Mutating an antibody Fv against a Streptomyces barstar domain protein

The target is a barstar (barnase inhibitor) domain-containing protein from Streptomyces: MTGFKSGLTWVRGDEIYSLASSVARQGYCVYSMTTAGGTGRAAFFNAVRAVLPLDPPVVGSQSLDALSDSLWGGIYSTDDQKLAIIWEDSLHFFEDSPEGFEDACSVLAEVAESLADETFTVGRPKQVRVFVSRE

The starting Fv, numbered sequentially along each chain: VH: EVQLVESGGGLVQPGGSLRLSCAASGFTLSKYYMHWVRQAPGKGLEWVASIRPSRGSTYYADSVKGRFTISADTSKNTAYLQMNSLRAEDTAVYYCARNDFYYGGARYGSLGYWGQGTLVTVSS VL: DIQMTQSPSSLSASVGDRVTITCRASQSIGNLLAWYQQKPGKAPKLLIYSADSLQSGVPSRFSGSRSGTDFTLTISSLQPEDFATYYCQQFDFDSRLWTFGQGTKVEIK

Every structure and binding outcome here is computed rather than measured.

Round 1. True or false: VH R52Y would boost predicted affinity over the starting design, our first incumbent. Prediction: false; affinity drops sharply. Arg52, in CDR-H2, forms salt bridges with the target's Asp65, Asp69 and Glu110, while the tyrosine variant has no reliable pose. A bulky, neutral ring probably cannot replace a flexible positive side chain among these acids. Arg52 stays.

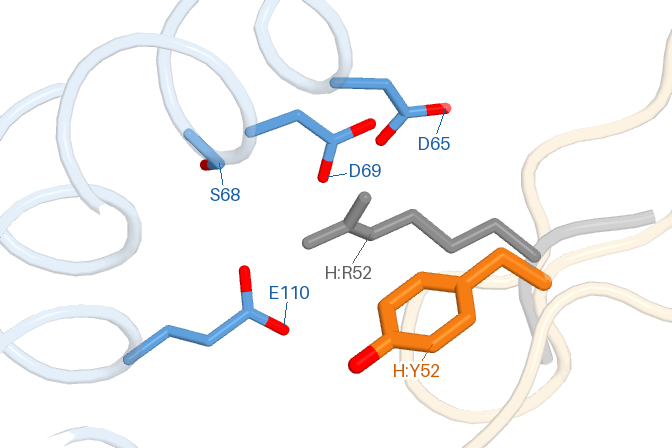
VH R52Y laid onto the earlier pose near target Asp65, Ser68, Asp69 and Glu110, with the old side chain gray, the new one orange and target residues blue. Each close-up shows one of several predicted models, with close polar atoms joined by dashes; the description keeps to bonds found in a majority of the models.

Round 2. Does VH G112A make modelled binding stronger or weaker? Prediction: neither; about equal. This CDR-H3 position makes no lasting target contact as glycine or alanine, so the added methyl group seems to have nothing to offer. The incumbent stands.

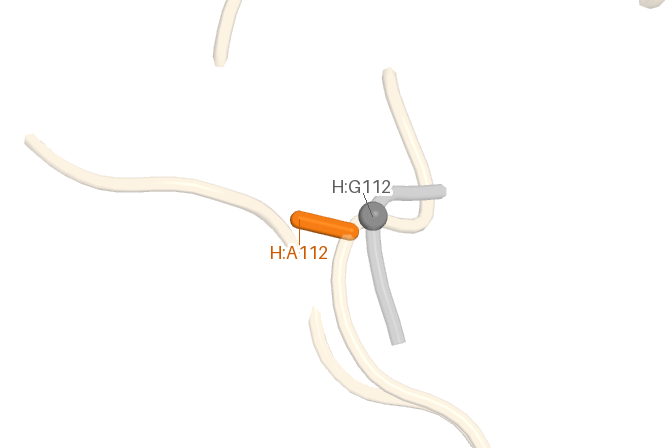
VH G112A, with no target residue close enough to draw.

Round 3. Is predicted binding gained or reduced with VH Y103H? Prediction: neither; it is essentially unchanged. Tyr103, in CDR-H3, only grazes the target's Asp69 and Glu110, and histidine only grazes Trp72. Elsewhere, VH Lys31 gains a salt bridge to target Asp117, and the hydrogen bond to target Ser68 passes from VH Arg55 to Arg52. These shifts bring no net benefit, and Tyr103 stays.

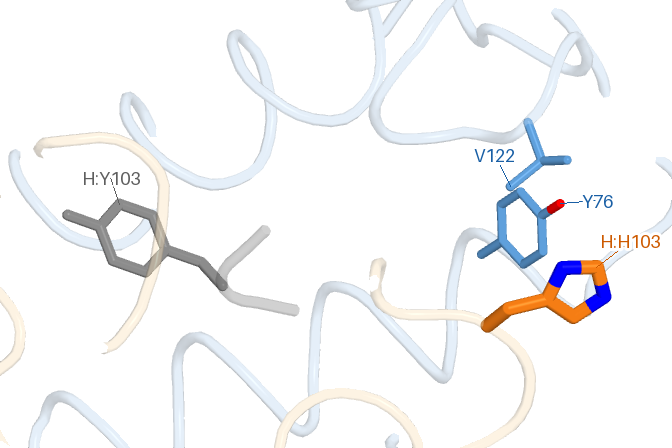
VH Y103H near target Tyr76 and Val122, with the old binder laid onto the new pose.

Round 4. How would VH S57E with VL D94T change the modelled interaction? Prediction: they would greatly weaken it. VH Ser57, in CDR-H2, hydrogen bonds to target Asp65, and VL Asp94, in CDR-L3, rests against target Ser61 with a backbone hydrogen bond. The variant has no dependable pose. Glutamate beside Asp65 could well cause charge repulsion, but neither mutation is tested alone. Both are dropped.

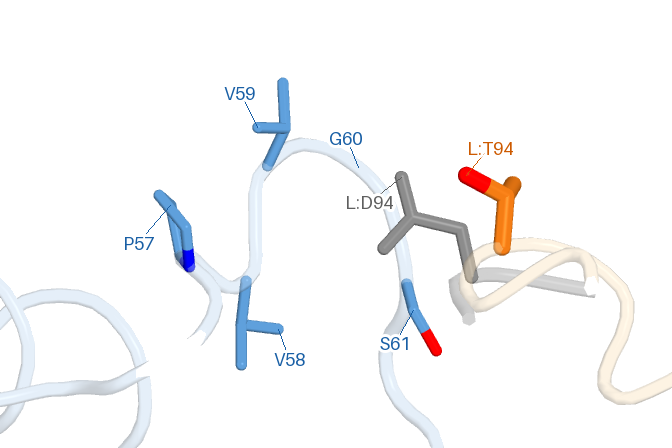
VL D94T laid onto the earlier pose, beside target residues Pro57 through Ser61.

Round 5. How does VH Y103F compare with the incumbent in computed affinity? Prediction: it matches closely. Tyrosine brushes target Asp69 and Glu110, while phenylalanine brushes Asp69, Trp72 and Phe120. Neither ring packs firmly, and the hydroxyl appears dispensable. The incumbent remains.

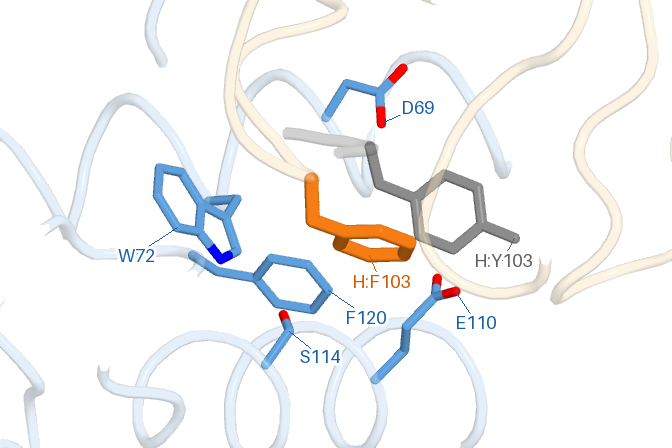
VH Y103F with target Asp69, Trp72, Glu110, Ser114 and Phe120.

Round 6. True or false: VL W98L would raise predicted affinity. Prediction: true; affinity goes up. Neither tryptophan nor leucine at this CDR-L3 position keeps a contact with the target. Elsewhere, VH Tyr33 now packs against target Asp65, and VH Arg52 takes over the hydrogen bond to target Ser68 from Arg55. The smaller side chain may let neighboring loops settle differently, although that same handover brings no gain in round 3. This variant becomes the incumbent.

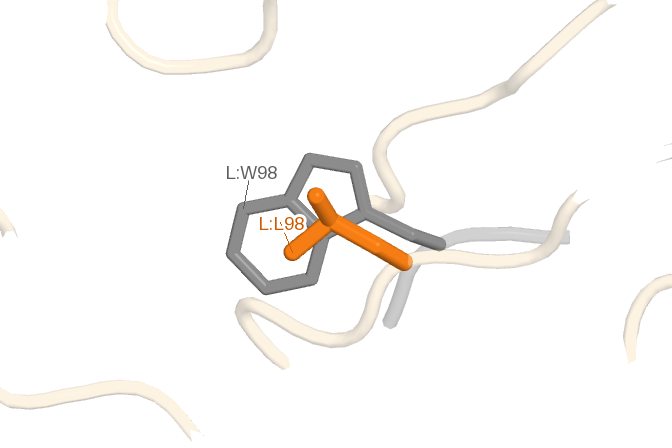
VL W98L, with no target residue near enough to show.

Round 7. Is modelled binding stronger or weaker with VH R52K and VH Y103N? Prediction: neither; about equal. Lys52 keeps arginine's packing on target Asp65 and its salt bridge to Glu110, but gives up the bridges to Asp65 and Asp69 and the hydrogen bond to Ser68. VH Ser54 also loses its hydrogen bond to Glu110. Asn103 lies against target Trp72, whereas the incumbent's tyrosine lies against Val122. Set beside round 1, this suggests that positive charge at VH 52 matters more than arginine's full network, though the second mutation clouds the comparison. Neither is kept.

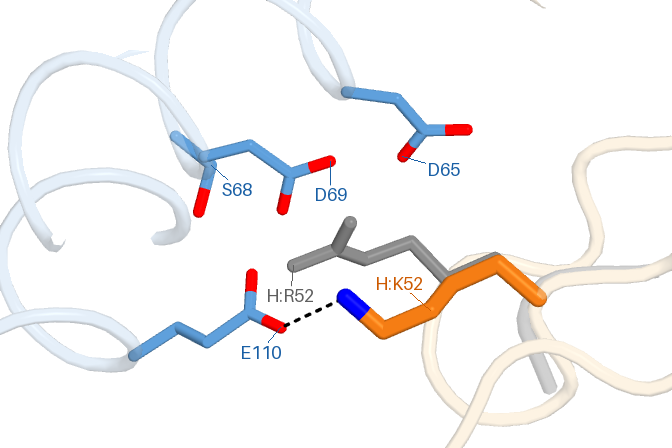
VH R52K among target Asp65, Ser68, Asp69 and Glu110.

Round 8. Is computed binding gained or reduced with VH Y59F and VH Y102S? Prediction: reduced. Tyr59, in CDR-H2, hydrogen bonds to target Asp65; phenylalanine lacks the hydroxyl and merely skims it. VH Tyr33 loses its packing on Asp65 too. In CDR-H3, position 102 trades a faint contact with target Phe120 for one with Val122. The looser hold on Asp65 is a plausible cause, but the two mutations cannot be separated. Both are discarded.

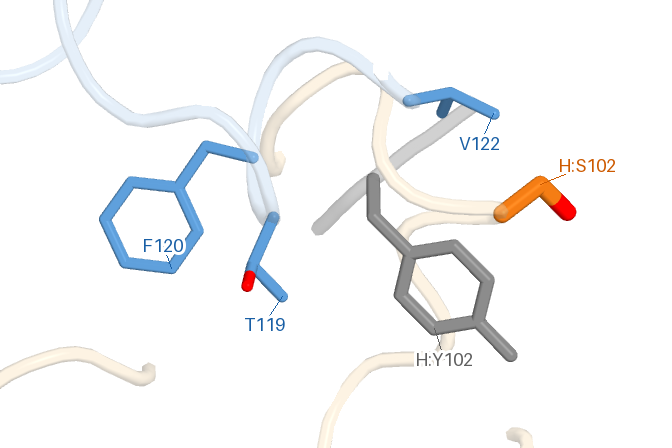
VH Y102S near target Thr119, Phe120 and Val122.

Round 9. What would VH F101H with VH Y103F do to the predicted interaction? Prediction: they likely wouldn't change it. Phe101, in CDR-H3, only grazes target Phe120, while histidine hydrogen bonds to that residue's backbone. The ring at 103 moves from target Val122 to Glu110. A new hydrogen bond need not pay off, since polar groups give up water to form one. The incumbent holds.

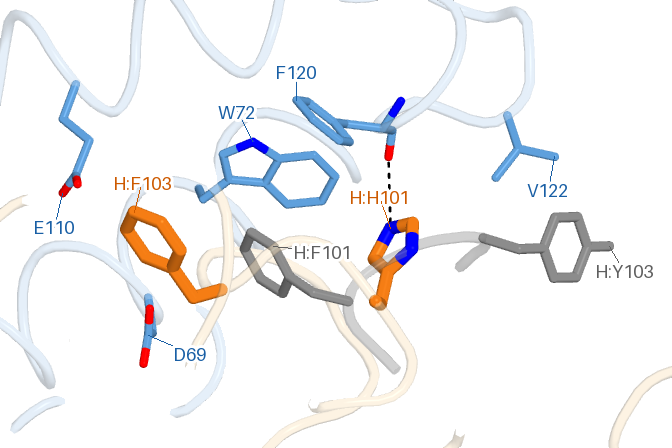
VH F101H and Y103F with target Asp69, Trp72, Glu110, Phe120 and Val122, the old binder laid onto the new pose.

Round 10. How does VL N31D measure up to the incumbent in predicted affinity? Prediction: it outperforms the incumbent. This CDR-L1 position has no stable target contact before or after gaining a negative charge, so the contacts do not explain the result. N31D joins W98L in the new incumbent.

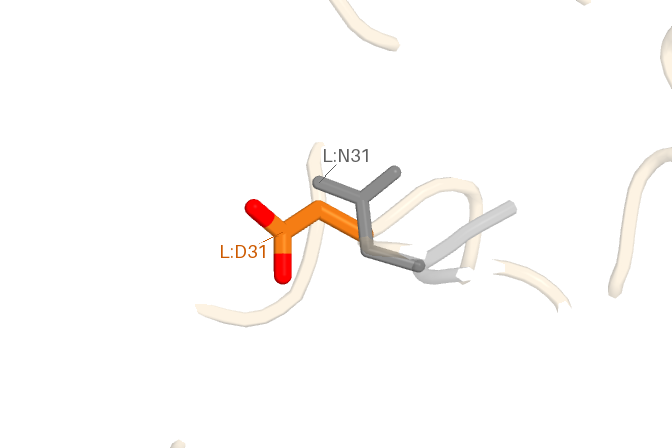
VL N31D, with no target residue within drawing range.

Round 11. True or false: VH Y103H would boost modelled affinity in this new background. Prediction: false; affinity stays level. The incumbent's Tyr103 now packs against target Trp72, Tyr76 and Val122, and histidine retains only Trp72. The tyrosine's broader contact therefore seems to contribute little. The mutation is not adopted.

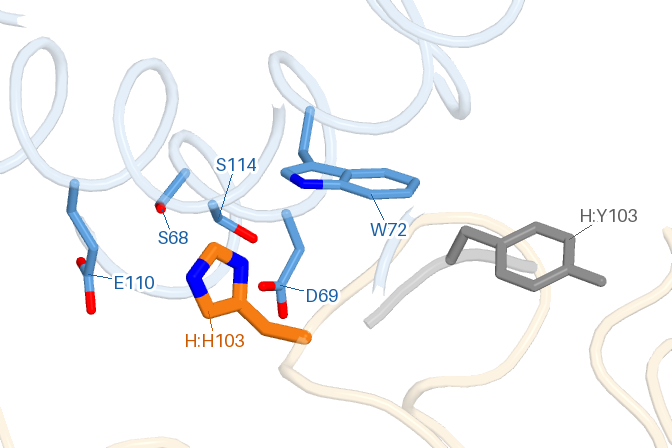
VH Y103H with target Ser68, Asp69, Trp72, Glu110 and Ser114, the old binder laid onto the new pose.

Round 12. Stronger or weaker: which describes predicted binding with VH S54R? Prediction: neither; about equal. Ser54, in CDR-H2, hydrogen bonds to target Glu110. Arginine instead packs against Glu110 and reaches Glu113 for a salt bridge, while VH Arg55 regains its hydrogen bond to target Ser68. The extra charge suits this acidic surface, but may only offset the lost serine bond and the cost of ordering a long side chain. Ser54 stays.

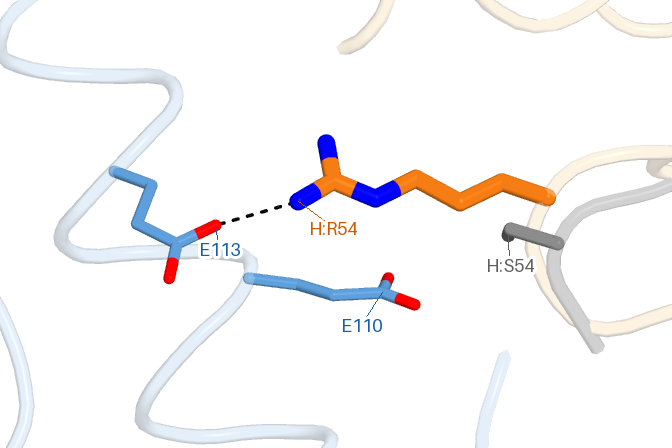
VH S54R beside target Glu110 and Glu113.

Round 13. Is modelled binding gained or reduced with VH Y103F and VH R107S? Prediction: neither; it holds steady. Phe103 loses tyrosine's packing on target Trp72, Tyr76 and Val122. Arg107, in CDR-H3, forms a salt bridge with target Asp55 in the starting design but has no persistent contact in the incumbent, and serine has none either. Neither original side chain looks essential here. The incumbent is retained.

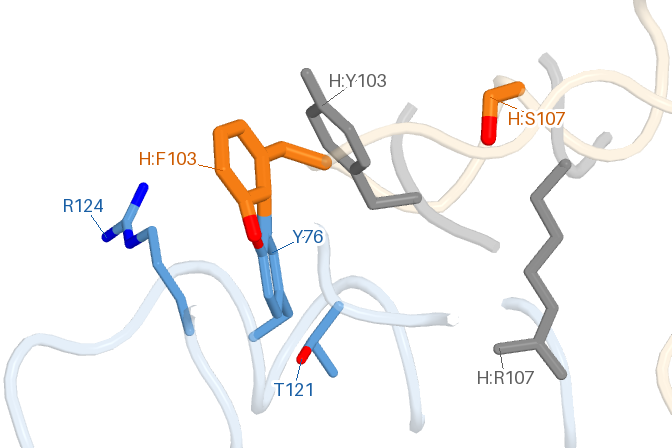
VH Y103F and R107S with target Tyr76, Thr121 and Arg124, the old binder laid onto the new pose.

Round 14. How would VH Y103F alone change the incumbent's computed interaction? Prediction: it likely wouldn't change it. Packing on target Trp72, Tyr76 and Val122 gives way to glancing contacts with Asp69, Trp72, Glu110, Ser114 and Phe120. The ring's placement varies from model to model, which suggests it has no well-defined pocket. Tyr103 stays.

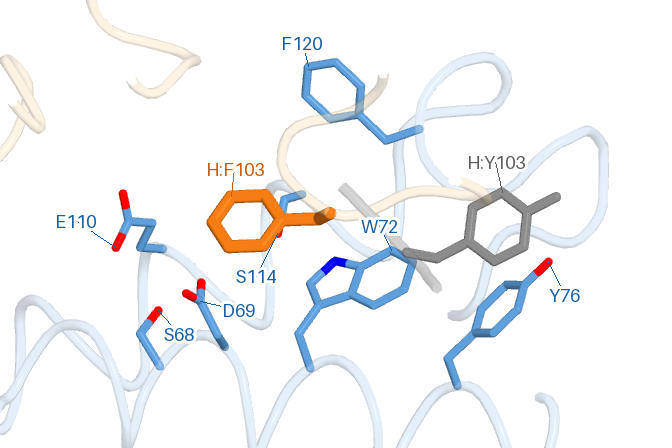
VH Y103F among target Ser68, Asp69, Trp72, Tyr76, Glu110, Ser114 and Phe120.

Round 15. How does VH Y102R with VH Y103P compare with the incumbent in predicted affinity? Prediction: the pair comes out ahead. Tyr102 packs on target Trp72, whereas Arg102 packs on Val122, with no salt bridge. Pro103 keeps tyrosine's contacts with target Trp72 and Tyr76 and exchanges Val122 for Thr121. Proline stacks well on aromatic rings and restricts the backbone, so it may steady CDR-H3 in a way that histidine, phenylalanine and asparagine cannot. Either mutation, or both, could be responsible. Both are kept.

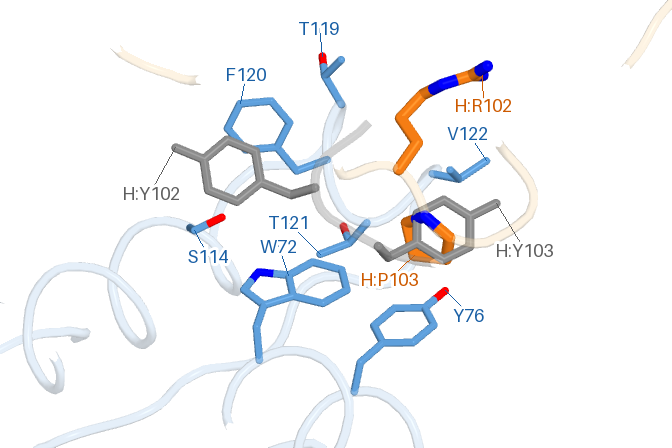
VH Y102R and Y103P with target Trp72, Tyr76, Ser114, Thr119, Phe120, Thr121 and Val122.

The best design overall carries VL W98L, VL N31D, VH Y102R and VH Y103P. It has a confidently modelled interface and is predicted to bind far better than the start: VH: EVQLVESGGGLVQPGGSLRLSCAASGFTLSKYYMHWVRQAPGKGLEWVASIRPSRGSTYYADSVKGRFTISADTSKNTAYLQMNSLRAEDTAVYYCARNDFRPGGARYGSLGYWGQGTLVTVSS VL: DIQMTQSPSSLSASVGDRVTITCRASQSIGDLLAWYQQKPGKAPKLLIYSADSLQSGVPSRFSGSRSGTDFTLTISSLQPEDFATYYCQQFDFDSRLLTFGQGTKVEIK

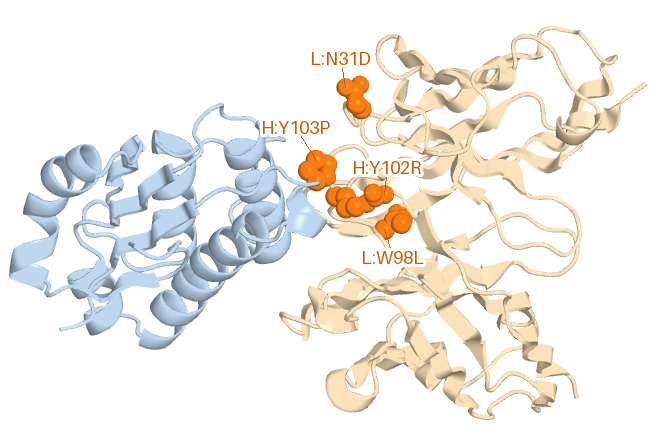
The final complex, with the target pale blue, the binder pale orange and side chains that differ from the start as orange spheres.

What does this target want? The predictions favor positive charges and hydrogen bond donors around its acidic helical residues Asp65, Asp69 and Glu110. VH Arg52 and Arg55 form salt bridges with Glu110, Arg55 also with Asp65, and VL Arg96 with Asp69. Hydroxyls complete the network: VH Ser57 and Tyr59 to Asp65, Tyr33 to Asp69, and Ser54 to Glu110. Lysine at VH 52 and arginine at VH 54 appear tolerated, without a gain.

Around that polar center, the models favor close packing. VL Phe93 covers target Pro56, Ala66, Asp69 and Ser70, and VH Lys31 and Tyr32 rest on target Phe120. VH Arg102 and Pro103, favored as a pair, meet the target's Trp72, Tyr76, Thr121 and Val122. Leucine at VL 98 and aspartate at VL 31 are preferred despite making no steady contact.

The predictions argue against tyrosine at VH 52. Less certainly, because each change comes paired with another, they discourage an acid at VH 57 and removing the hydroxyl at VH 59. Exchanging one aromatic ring for another at VH 103 brings no predicted benefit.